Scientist: The target is the NTR domain of mouse secreted frizzled-related protein 1: CPPCDNELKSEAIIEHLCASEFALRMKIKEVKKENGDKKIVPKKKKPLKLGPIKKKELKRLVLFLKNGADCPCHQLDNLSHNFLIMGRKVKSQYLLTAIHKWDKKNKEFKNFMKRMKNHEC

The starting antibody Fv, numbered sequentially along each chain, is: VH: QVQLVQSGAEVKKPGASVKVSCKASGYISLFYHIHWVRQAPGQGLEWMGRIDLQHGDTKYAPRLQDRVTMTRDTSTSTVYMELSSLRSEDTAVYYCARAFPYDPKAEWVWGQGTTVTVSS VL: DVVMTQSPLSLPVTLGQPASISCKSSQSLVDDDGDTLLNWFQQRPGQSPRRLIYKVSSRDSGVPDRFSGSGSGTDFTLKISRVEAEDVGVYYCMQDVQAPLTFGQGTRLEIK

Colleague: None of these binders has been made or assayed, so every structure and outcome is a prediction.

Scientist: With H: and L: marking the heavy and light chains, and target residues unprefixed, what does S to T at position H:29 do?

Colleague: H:S29, in CDR-H1, hydrogen-bonds to the M116 backbone and rests against K117. The substitution is computed to be strongly unfavorable. No reliable bound structure emerges; perhaps threonine's extra methyl crowds this close approach to the target's helix.

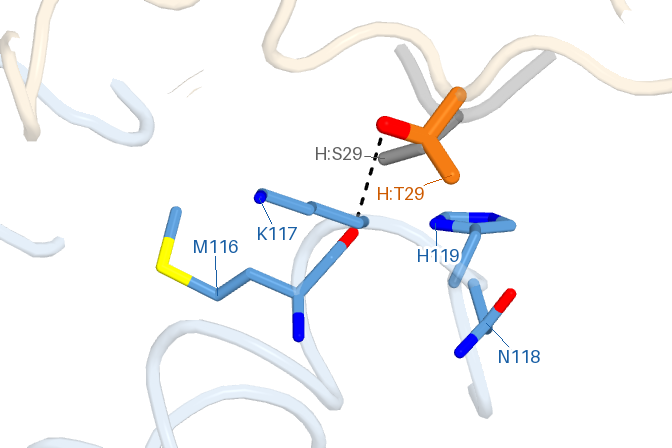
S to T at position H:29 near M116 and K117, with the old side chain gray, the new one orange and target residues blue. In every panel, a dashed line is a polar contact in that particular model; the text counts only contacts that most of the models share.

Scientist: What about F to N at position H:31?

Colleague: H:F31, in the same loop, lies against L17, L48, M116 and H119. Predicted affinity decreases sharply. The binder's placement becomes uncertain, probably because a small amide cannot cover this largely hydrophobic patch.

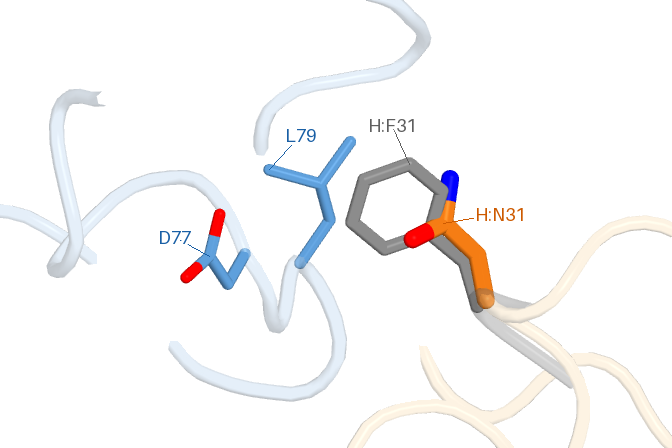
F to N at position H:31, with the old binder overlaid on the new pose and target D77 and L79 drawn.

Scientist: And next door, Y to E at position H:32?

Colleague: H:Y32 leans on K117. The variant is predicted to bind far worse, and its contacts cannot be trusted. Glutamate might seem a natural partner for lysine, but the ring may matter as a surface for lysine's long hydrocarbon stem.

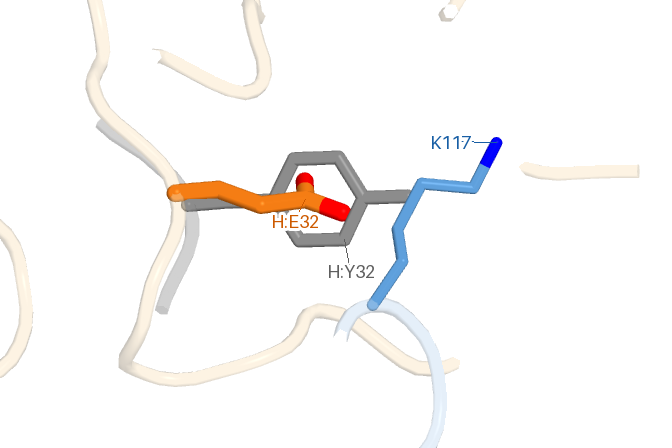
Y to E at position H:32, shown with target K117.

Scientist: How does Y to K at position H:102 fare?

Colleague: H:Y102, in CDR-H3, touches the target's L48, W102 and M116 and hydrogen-bonds to the P47 backbone. The predicted effect is strongly negative. The complex is poorly defined, plausibly because a charge is costly among these nonpolar side chains.

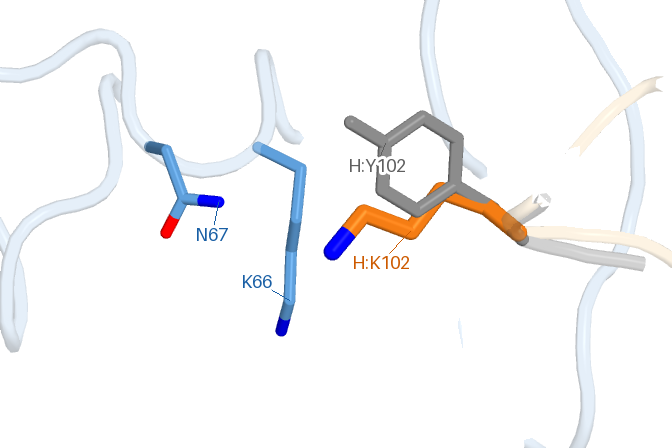
Y to K at position H:102, with the old binder overlaid on the new pose and target K66 and N67 drawn.

Scientist: In that loop, what about F to D at position H:100?

Colleague: H:F100 sits against M116 and K117. In the model, this variant scores far below the running best, still the starting design. It settles into no convincing arrangement. Aspartate probably sacrifices nonpolar packing that attraction to K117 cannot replace.

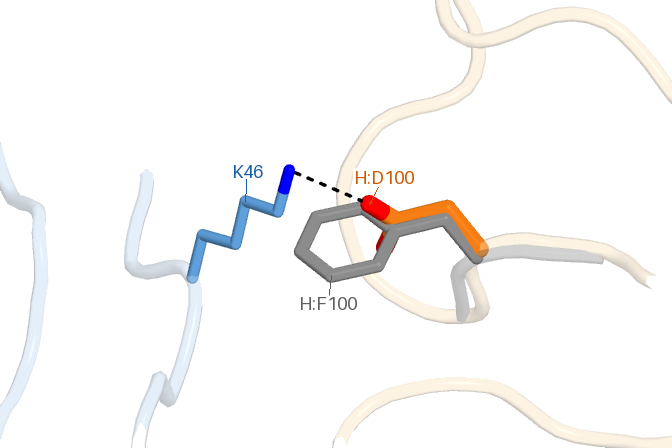
F to D at position H:100, with the old binder overlaid on the new pose and target K46 drawn.

Scientist: What happens with H to N at position H:55?

Colleague: H:H55, in CDR-H2, contacts K49 and L50 and hydrogen-bonds to the L50 backbone. Predicted affinity is about unchanged, so histidine stays. Asparagine touches L50 without the hydrogen bond, while H:Y27 adds contacts with H119 and E120. The histidine's interactions may be dispensable.

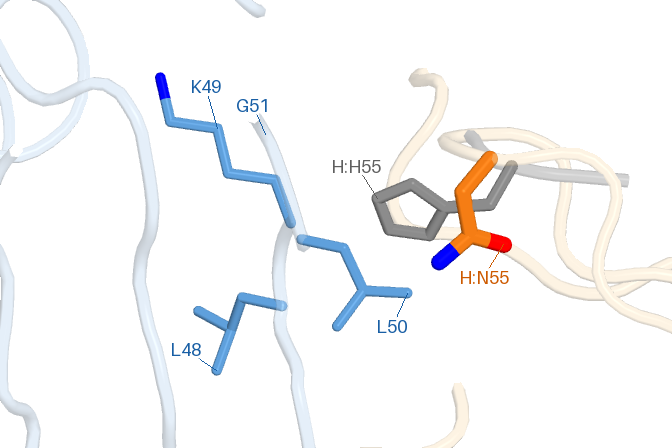
H to N at position H:55, shown with target K49 and L50.

Scientist: And F to H at position H:31?

Colleague: This replaces the ring touching L17, L48, M116 and H119. The substitution is computed to be highly unfavorable, leaving no dependable pose. Taken with asparagine, it suggests that the patch needs hydrophobicity, which a polar ring supplies poorly.

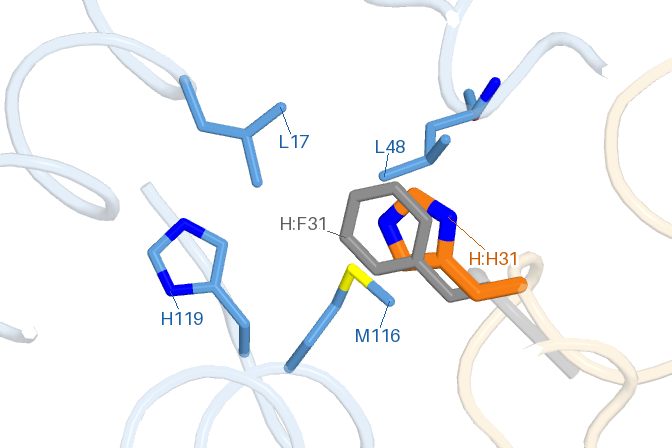
F to H at position H:31, shown with target L17, L48, M116 and H119.

Scientist: What does Y to F at position H:102 do?

Colleague: The tyrosine bonds to the P47 backbone and contacts L48, W102 and M116. Predicted affinity increases, making this the running best. Phenylalanine loses the hydrogen bond, keeps the packing and also lies against K46 and P47, while the L:D32 backbone gains a hydrogen bond to K27. Burying the hydroxyl may cost more than its bond repays.

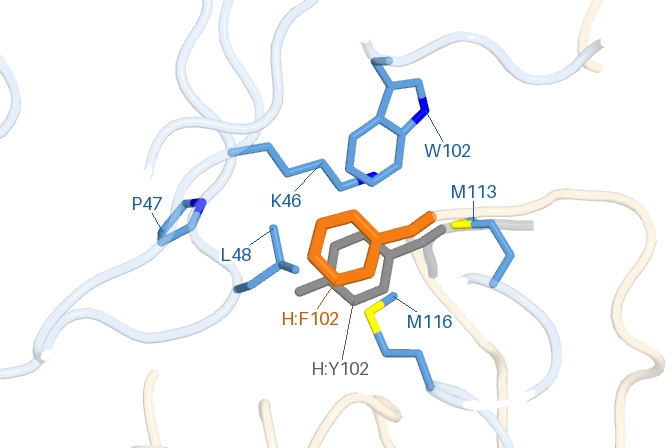
Y to F at position H:102, shown with target K46, P47, L48, W102 and M116.

Scientist: On that design, what about Y to H at position H:27?

Colleague: H:Y27, in CDR-H1, touches N118 and E120 and here hydrogen-bonds to the E120 backbone. The predicted effect is positive, and the substitution is carried forward. Histidine retains only the packing against E120, so contacts alone don't explain the gain. A side chain able to carry positive charge may suit that glutamate.

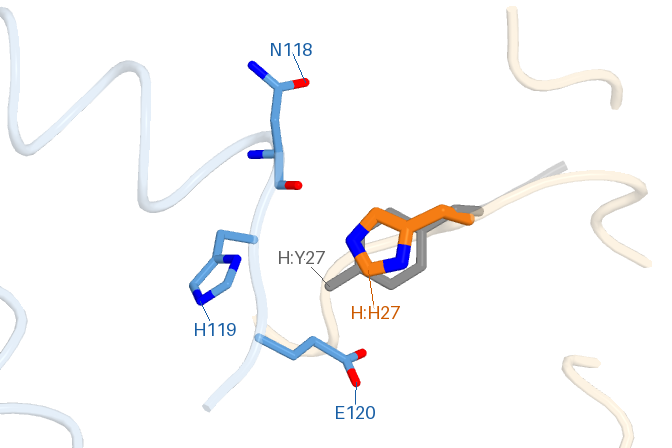
Y to H at position H:27, shown with target N118, H119 and E120.

Scientist: How does the round with H to Y at position H:55 go?

Colleague: The histidine meets K49 and L50, bonding to the latter's backbone. With tyrosine, the design is predicted to bind worse. The ring touches both residues but loses that bond, and H:F31 loses L48, although H:S29 and H:L30 gain contacts. Its bulk may nudge the binder away from the hydrophobic patch.

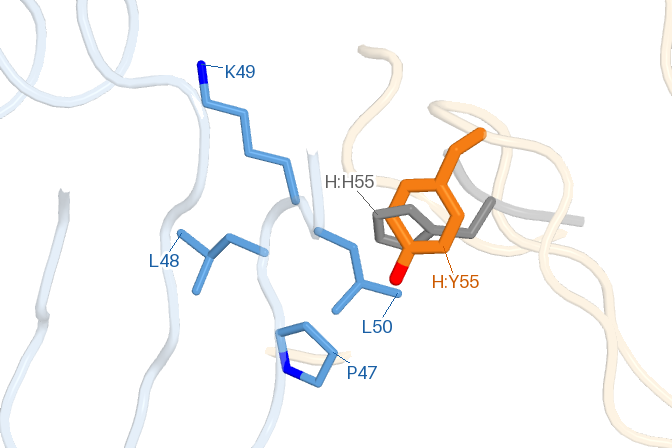
H to Y at position H:55, shown with target L48, K49 and L50.

Scientist: And H to R at position H:27?

Colleague: H:H27 rests against E120. The prediction is about level with the running best, which keeps histidine. Arginine also touches E120, without a salt bridge, and H:S29 gains contacts with N118 and H119. A full positive charge seems to add nothing.

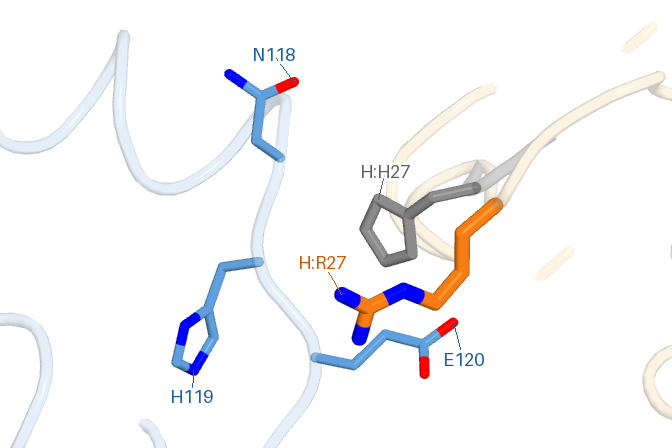
H to R at position H:27, shown with target N118, H119 and E120.

Scientist: What about L to H at position H:30?

Colleague: H:L30, in CDR-H1, hydrogen-bonds to E120 through its backbone. The predicted effect is neutral, so leucine remains. Histidine keeps the bond and adds packing against E120. Elsewhere, CDR-H2 gains hydrogen bonds while other contacts disappear, including H:F102 with M116, so the shifts may cancel.

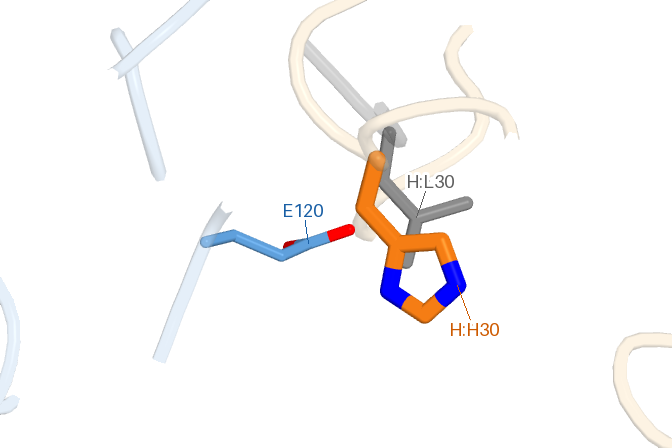
L to H at position H:30, shown with target E120.

Scientist: What comes of H to D at position H:55?

Colleague: Again, histidine contacts K49 and L50 and bonds to the L50 backbone. Predicted affinity holds roughly steady, and the running best stands. Aspartate only grazes L50, while contacts appear elsewhere, including a hydrogen bond from H:H27 to E120. Close packing at H:55 looks unnecessary.

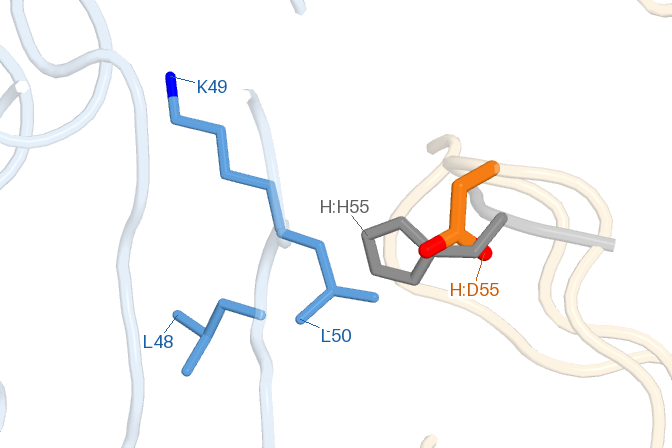
H to D at position H:55, shown with target L48, K49 and L50.

Scientist: And P to Q at position H:101?

Colleague: H:P101 sits between the CDR-H3 phenylalanines, its backbone hydrogen-bonded to K46. The substitution is computed to be unfavorable. That bond survives, but H:F102 loses P47, H:D103 loses M113 and H:F31 loses L17. Proline's rigidity probably holds the loop in a shape that seats the surrounding side chains.

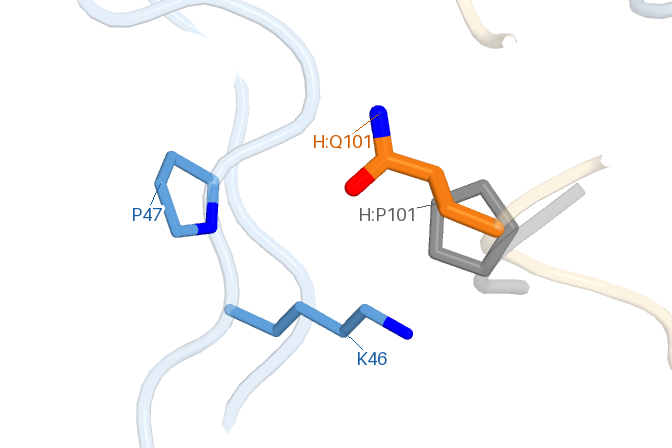
P to Q at position H:101, shown with target K46 and P47.

Scientist: How about F to W at position H:100?

Colleague: The phenylalanine presses against M116 and K117. Predicted affinity decreases steeply, and the model cannot place the binder with confidence. Tryptophan is aromatic but may be too large; together with aspartate, it suggests that both size and nonpolar character matter here.

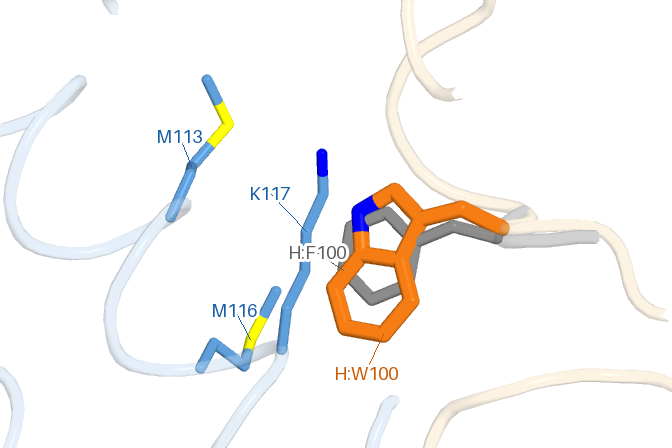
F to W at position H:100, shown with target M113, M116 and K117.

Scientist: On the light chain, what does D to Q at position L:33 do?

Colleague: L:D33, in CDR-L1, forms salt bridges with R25 and K104 and a hydrogen bond with N82. The modelled variant scores below the running best. Glutamine gives up those bonds, instead touching R25 and hydrogen-bonding to the target's W102, and several heavy-chain contacts shift. This basic patch probably needs a negative charge opposite it.

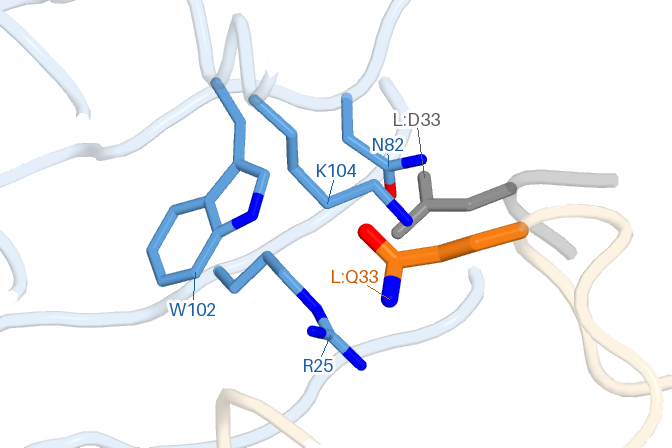
D to Q at position L:33, shown with target R25, N82, W102 and K104.

Scientist: And D to E at position H:57?

Colleague: H:D57, in CDR-H2, lies against K55 and forms a salt bridge with it. The variant is predicted to bind about equally well, so aspartate stays. Glutamate preserves both interactions, presumably because the flexible lysine accommodates its extra length.

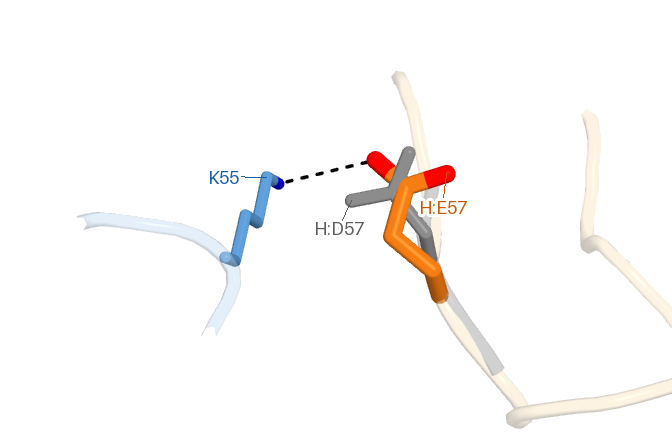
D to E at position H:57, shown with target K55.

Scientist: What about H to S at position H:55?

Colleague: This removes the histidine that touches K49 and L50 and bonds to the L50 backbone. The predicted effect is slightly positive, giving a new running best. Serine merely brushes L50, so its contacts don't account for the gain. Since tyrosine is computed to be unfavorable and the mid-sized replacements neutral, a small residue may simply fit more easily.

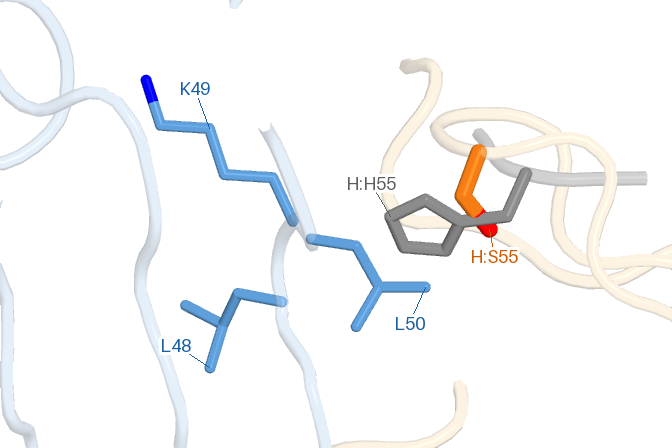
H to S at position H:55, shown with target L48, K49 and L50.

Scientist: Which design is the best overall?

Colleague: It combines Y to F at position H:102, Y to H at position H:27 and H to S at position H:55. It is predicted to bind far better than the start, with a confidently modelled interface. Its sequence is: VH: QVQLVQSGAEVKKPGASVKVSCKASGHISLFYHIHWVRQAPGQGLEWMGRIDLQSGDTKYAPRLQDRVTMTRDTSTSTVYMELSSLRSEDTAVYYCARAFPFDPKAEWVWGQGTTVTVSS VL: DVVMTQSPLSLPVTLGQPASISCKSSQSLVDDDGDTLLNWFQQRPGQSPRRLIYKVSSRDSGVPDRFSGSGSGTDFTLKISRVEAEDVGVYYCMQDVQAPLTFGQGTRLEIK

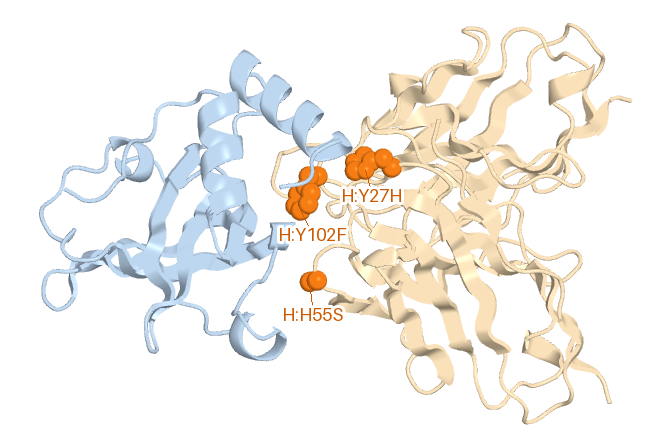
The whole final complex, with the target pale blue, the binder pale orange and side chains that differ from the start as orange spheres.

Scientist: What does this target want from a binder?

Colleague: The predictions favor a hydrophobic center, with phenylalanines at H:31, H:100 and H:102 gathered around M116 and covering L17, L48, W102 and K117. Beside them, they favor a small serine at H:29, tyrosine at H:32 against K117, and proline at H:101, probably for loop shape.

Around that center, they favor acids facing basic residues: L:D33 opposite R25 and K104, and either aspartate or glutamate at H:57 opposite K55. L:D32 and L:D35 also form modelled salt bridges, though no round tests them. Histidine or arginine suits H:27 near E120, and H:55 tolerates several polar residues, with a slight preference for serine.

They argue against polar or charged replacements for the central rings, against removing the charge at L:33, and against extra bulk at H:29, H:55 or H:100.